# Mutating a minibinder against a Hymenobacter T9SS type A sorting domain-containing protein

Target sequence: VAGYLIPTRVLATQSQQQRDEMVELYPNPASTELTVRLPVSSKTPVQVSLLTVLGKTVQTTAIASGQLQQGAKLNLSDVANGLYIVQLRSSAGTFTKRVVIQH

Starting binder, 68 residues: SLEKIRKLISRIADEAVENDNPLEAGRRVLRILKENGFSDEEIEELMEEFEEQLADRYLEYWRRRQQG

Folding the sequences together gives this model.
Amino acid sequence: VAGYLIPTRVLATQSQQQRDEMVELYPNPASTELTVRLPVSSKTPVQVSLLTVLGKTVQTTAIASGQLQQGAKLNLSDVANGLYIVQLRSSAGTFTKRVVIQH
Amino acid sequence: SLEKIRKLISRIADEAVENDNPLEAGRRVLRILKENGFSDEEIEELMEEFEEQLADRYLEYWRRRQQG
């Protein structure tokens, strides 16, 4: 019988990947300045951190969600070239995105 | 040997981009270097090399996705 085939792949949670996709970073690669946009409301300032691939914090700052909704600018002048992770921690959750810094 | 370690690091960088998990890849490379007895100075140099290799691969990956 040519039966109805149900995919055997169990759905993995997609919610974290969808939240991370809400983060906009530009330009990428970035040089001295990076604009970070996150269109979510947060009751408290969002903690924005730049991490190395070992998870070491290179910069951190608190930014109001209204500024992140419009696009907040980070100064990268003192950051060495390489791959970094931008982490945004808010009351709505944690968001991450990769960026390459290239001067 | 150092050459074998560099080839392994290169493969880990490829996998890290495909899996989009650079923090896990970084920890894995660090563990391998420590297990193979590299000095702190050698580890610092090799981790910098890894970070640059990973950046290059992410740039290439993003470029290909933008062009289809």

The site on this Hymenobacter protein combines strands and loops. Binder helix 2 lies against target V53, L54, L83 and I85, a hydrophobic patch. Helix 3 shares that patch and continues across target G82 and V100 to N28 and P29, while binder loop residue D20 forms a salt bridge with target R98.

All structures and binding changes here are computed, not measured. Each candidate is made from the parent, meaning the best design so far.

## L30V, F50G and A55G

With L30V, F50G and A55G, the predicted hold on the target is looser. In the parent, binder L30 contacts target L54, F50 grazes target V53, and A55 sits against target G82, L83 and V100. The candidate has no reliable pose, but two glycines could plausibly cost both packing and helix stability. The parent stays.

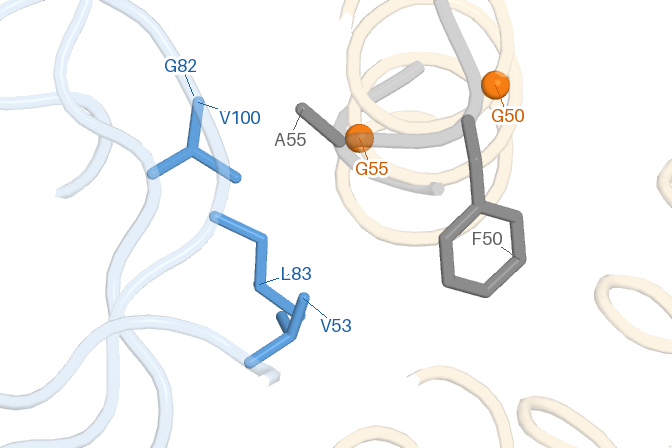
A55G and F50G overlaid on the parent's pose near target V53, G82, L83 and V100, with old side chains gray, new ones orange and target residues blue. Only one of the repeated predictions is pictured each time, with dashes for its possible hydrogen bonds; some don't hold up in repeat predictions, and the text doesn't count them.

## L23N and L59F

The L23N, L59F variant is predicted to bind less tightly than the parent and is dropped. Binder L23 normally meets target V53, L54 and I85, and L59 meets target P29 and V100. Polar asparagine probably suits that greasy patch poorly, though the new contacts cannot be placed with confidence and L59F may contribute.

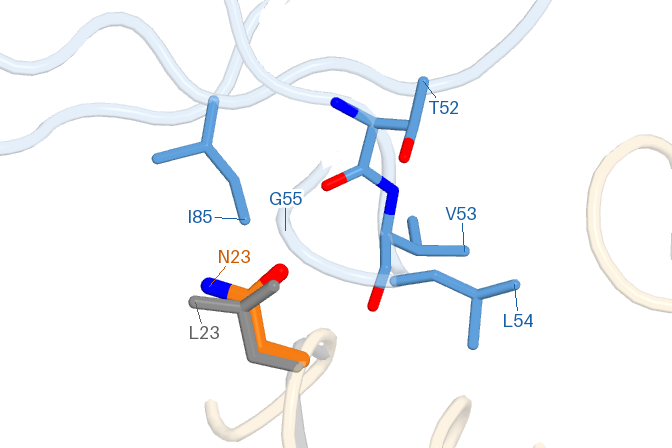
L23N overlaid on the parent's pose beside target V53, L54 and I85.

## L23M and E24R

The sequence containing L23M and E24R binds far more tightly in the model and becomes the parent. In helix 2, M23 keeps target V53 and I85 but gives up target L54. Position 24 makes no lasting contact before or after. Flexible, unbranched methionine may fit the patch better, although the charge reversal could also help indirectly.

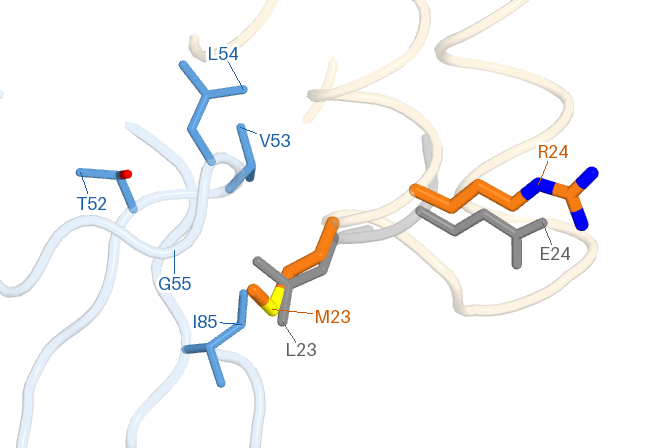
L23M and E24R with target V53, L54 and I85.

## M23L and A55I

The expected effect of M23L with A55I is much weaker binding, so the parent stays. No trustworthy pose emerges. One mutation removes the methionine beside target V53 and I85. The other puts a beta-branched residue, less comfortable in a helix than alanine, where the binder meets target G82, L83 and V100. Either could be responsible.

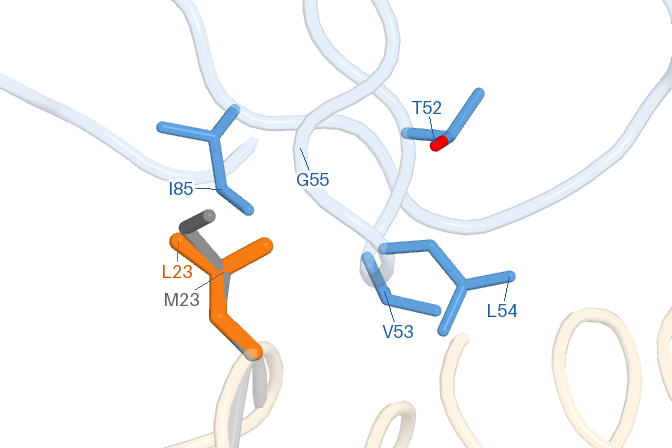
M23L superimposed on the parent's pose near target V53, L54 and I85.

## R27W and W62L

Introduce R27W and W62L, and the modelled grip is far looser. Binder R27 only brushes target L54, whereas W27 packs against it and hydrogen-bonds to its backbone. However, binder W62 covers target N28, R98, V99 and V100, while L62 scarcely reaches N28. Binder D20 also loses a backbone hydrogen bond to target R98. These losses seem to outweigh the gain, and neither mutation is kept.

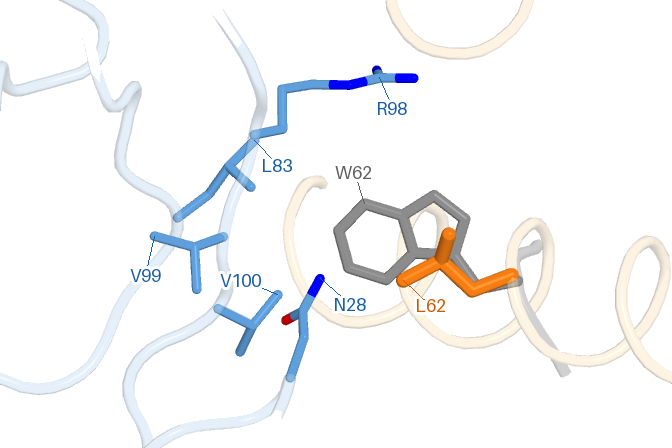
W62L with target N28, R98, V99 and V100.

## A55F and W62Y

The A55F, W62Y variant is computed to bind more tightly than the parent and replaces it. In helix 3, F55 keeps target G82 and V100, leaves L83, and reaches N81 and Q102. Binder Y62 keeps target N28 and V100, trading R98 and V99 for P29. Binder L59 also gains target Q102, though some packing is lost elsewhere. Having aromatic rings at both positions may cover this surface better, but their contributions cannot be separated.

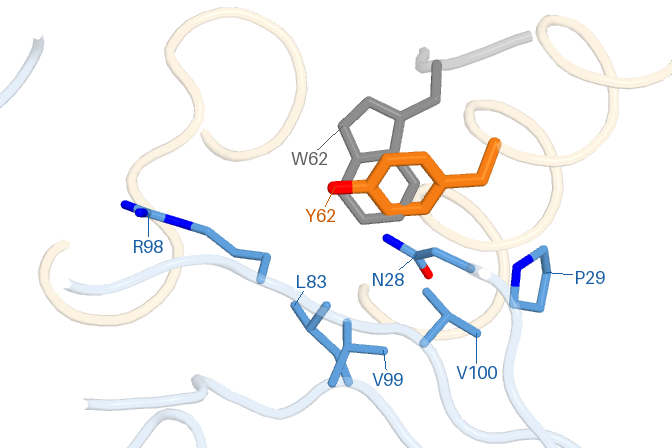
W62Y among target N28, P29, R98, V99 and V100.

## F55L and Y62L

The sequence carrying F55L and Y62L is predicted to bind far more loosely and is set aside. Binder L55 falls back to target G82, L83 and V100, losing N81 and Q102, while L62 retains only target N28. Leucine is still hydrophobic, so reach and a flat ring probably matter at one or both positions.

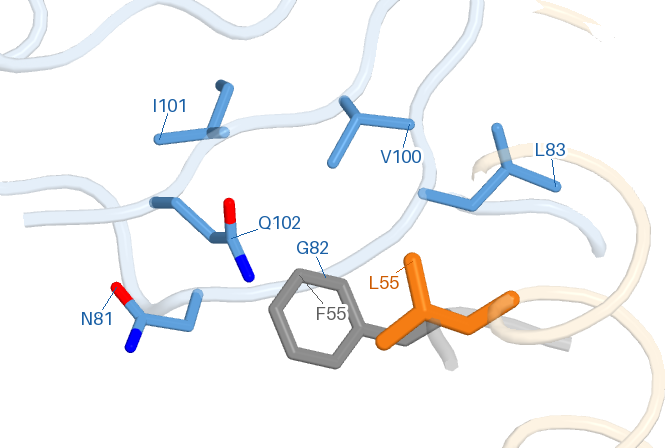
F55L with target N81, G82, L83, V100 and Q102.

## F55S and Y62L

F55S with Y62L is expected to make binding much weaker, leaving the parent in place. Small, polar S55 contacts only target G82, and L62 hardly meets target N28. Lost aromatic packing is again a likely cause, but because the previous candidate shares Y62L, neither isolates position 55.

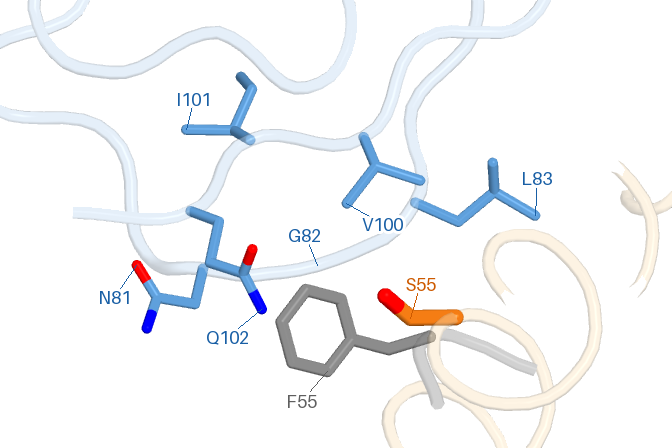
F55S with target N81, G82, V100 and Q102.

## P22K and M47Q

After P22K and M47Q, the predicted hold is far looser, and both are discarded. Binder P22, in helix 2, rests on target L83 and R98, and M47, in helix 3, rests on target L54. The candidate cannot be placed reliably. Lysine might repel target R98, and glutamine might weaken a hydrophobic contact.

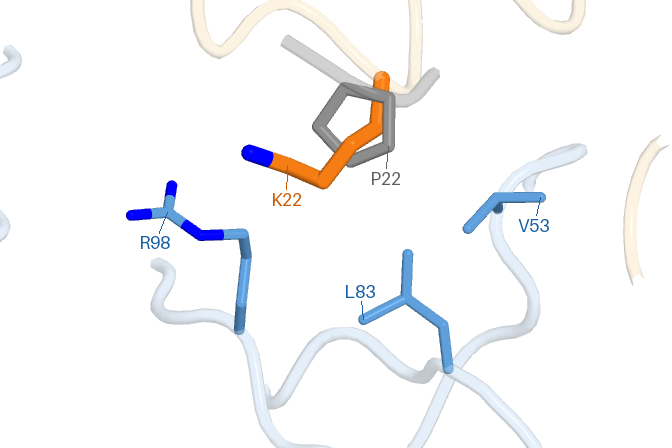
P22K near target V53, L83 and R98.

## F55V, L59I and Q66G

The F55V, L59I, Q66G variant binds far less tightly than the parent in the model and is not kept. Binder V55 reaches only target G82 and L83, I59 keeps target V100 but loses P29 and Q102, and G66 lacks glutamine's hydrogen bond to the target N28 backbone. Contact thins all along this part of helix 3, and retaining Y62 apparently cannot compensate.

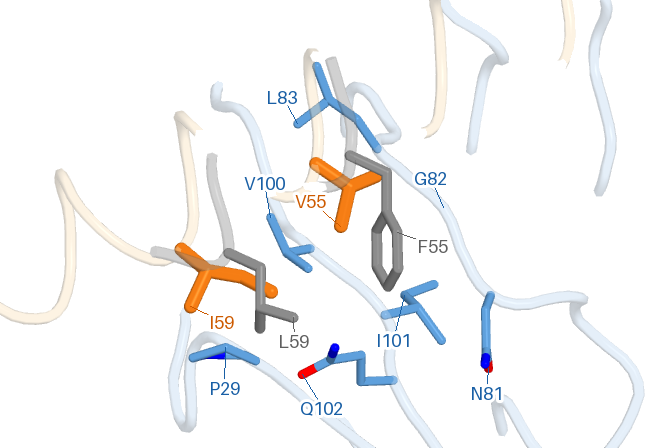
F55V and L59I with target P29, G82, L83, V100 and Q102.

## G26A, E41S and Y58G

The sequence with G26A, E41S and Y58G is predicted to bind more tightly, and all three carry forward. Binder G26 only skims target L54, whereas alanine's methyl group packs against target V53 and L54. Position 41 has no steady contact either way. Y58G gives up most of its contact with target L83, while binder Y62 gains a hydrogen bond to target R98. Alanine may fill a gap and steady helix 2, and removing Y58 may let Y62 settle differently.

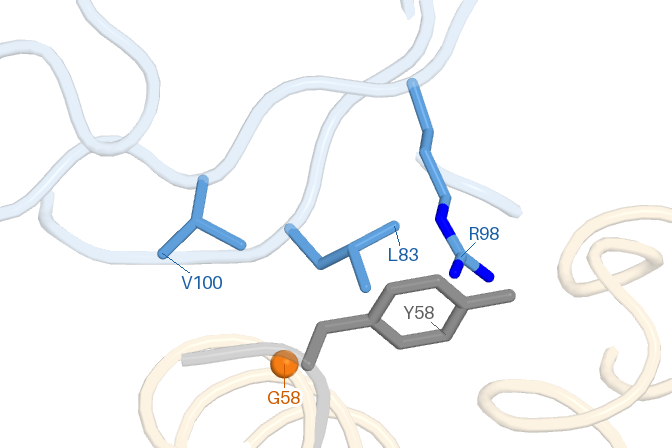
Y58G beside target L83, R98 and V100.

## V17Y and E51Y

The computed effect of V17Y and E51Y is much weaker binding, so the parent stands. In helix 1, V17 makes a backbone hydrogen bond to target R98, while Y17 only grazes target L83, R98 and V100. Binder position 51 contacts target V53 with either side chain. The bulky ring at 17 may displace the backbone, though E51Y could also carry a cost.

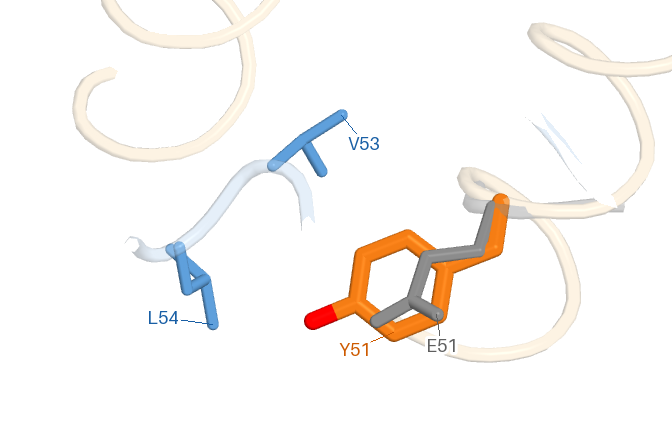
E51Y next to target V53 and L54.

## N36Q and Q53N

With N36Q and Q53N, the modelled hold is tighter, making this the new parent. Binder positions 36, in helix 2, and 53, in helix 3, each swap one amide for another. Neither has a persistent target contact before or after, so the contacts do not explain the gain.

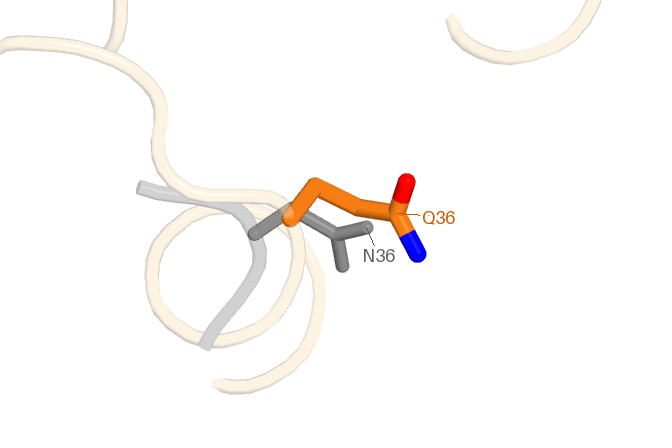
N36Q, with no target residue near enough to draw.

## E51N and F55H

The E51N, F55H variant is predicted to bind far less tightly than the parent and is dropped. The shorter N51 almost loses target V53. Binder H55 keeps target N81 and G82 and hydrogen-bonds to Q102 and the I101 backbone, but no longer packs against V100. Binder R63 also loses its hydrogen bond to target Q102. The new polar bonds may not repay the lost packing and the cost of shedding water.

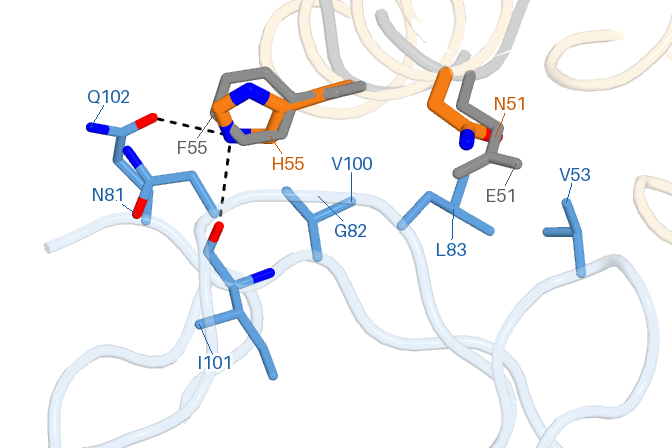
F55H and E51N with target V53, N81, G82, V100, I101 and Q102.

## V17A and Q66N

The sequence containing V17A and Q66N binds more loosely in the model, so the parent stays. Binder A17 preserves the backbone hydrogen bond to target R98, and N66 bonds to the backbone of target N28, a residue that Q66 only brushes in this parent. Meanwhile, binder D20 exchanges its packing and salt bridge with target R98 for a backbone hydrogen bond, which may be the costly trade.

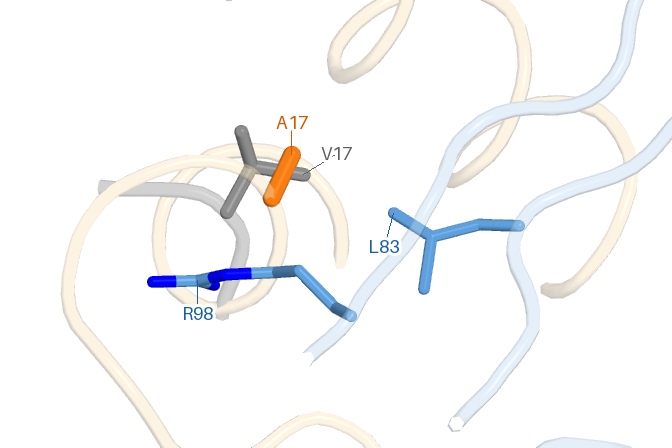
V17A near target L83 and R98.

## D20V and Q66T

D20V with Q66T is expected to weaken binding greatly, and neither is kept. Uncharged V20 cannot form the salt bridge and barely reaches target R98, and binder A26 loses its packing against target L54. Position 66 is marginal before and after, which points to D20V as the likelier cause.

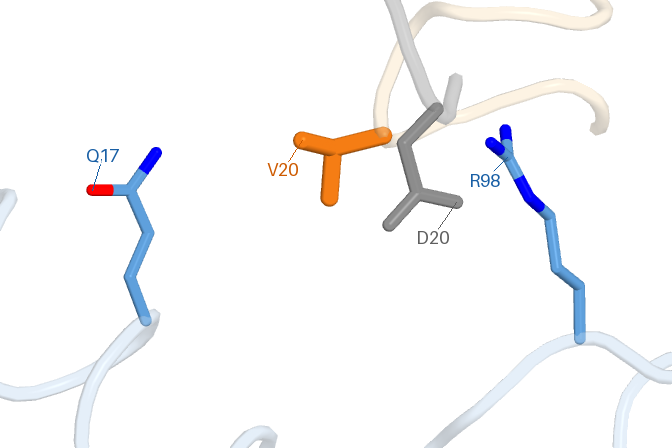
D20V with target Q17 and R98.

## The resulting design

The best design is the N36Q, Q53N candidate, which inherits L23M, E24R, G26A, E41S, A55F, Y58G and W62Y. It is predicted to bind far more tightly than the start, with a confidently modelled interface.

Final sequence: SLEKIRKLISRIADEAVENDNPMRAARRVLRILKEQGFSDSEIEELMEEFEENLFDRGLEYYRRRQQG

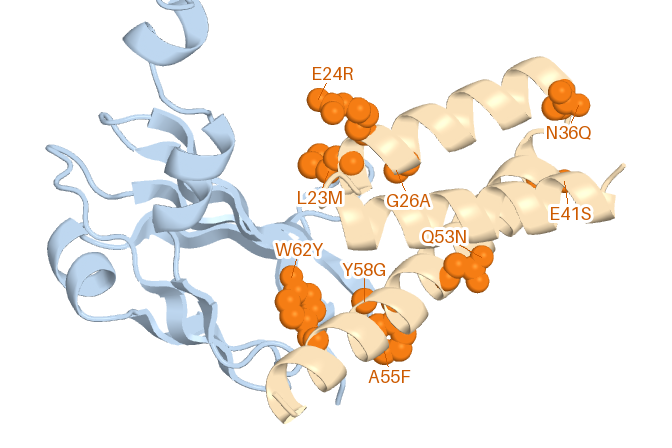
The final complex, with the target pale blue, the binder pale orange and side chains that differ from the start as orange spheres.

## What this target wants from a binder

Every candidate combines mutations, so preferences at single positions are inferences. Over target V53, L54, L83 and I85, the predictions favor nonpolar packing from binder P22, flexible M23, small A26, M47 and L54. Along helix 3 they favor phenylalanine at 55, reaching target N81, G82, V100 and Q102, and tyrosine at 62, covering target N28, P29, R98 and V100, with L59 between them. The favored polar contacts are an acidic D20 and the V17 backbone against target R98, plus binder R63 against target Q102.

The predictions argue against polar replacements at binder 22, 23 and 47, aliphatic or polar substitutes for F55, leucine at 62, and anything that breaks the D20 salt bridge. They favor keeping that salt bridge and the aromatic packing over trading either for extra hydrogen bonds.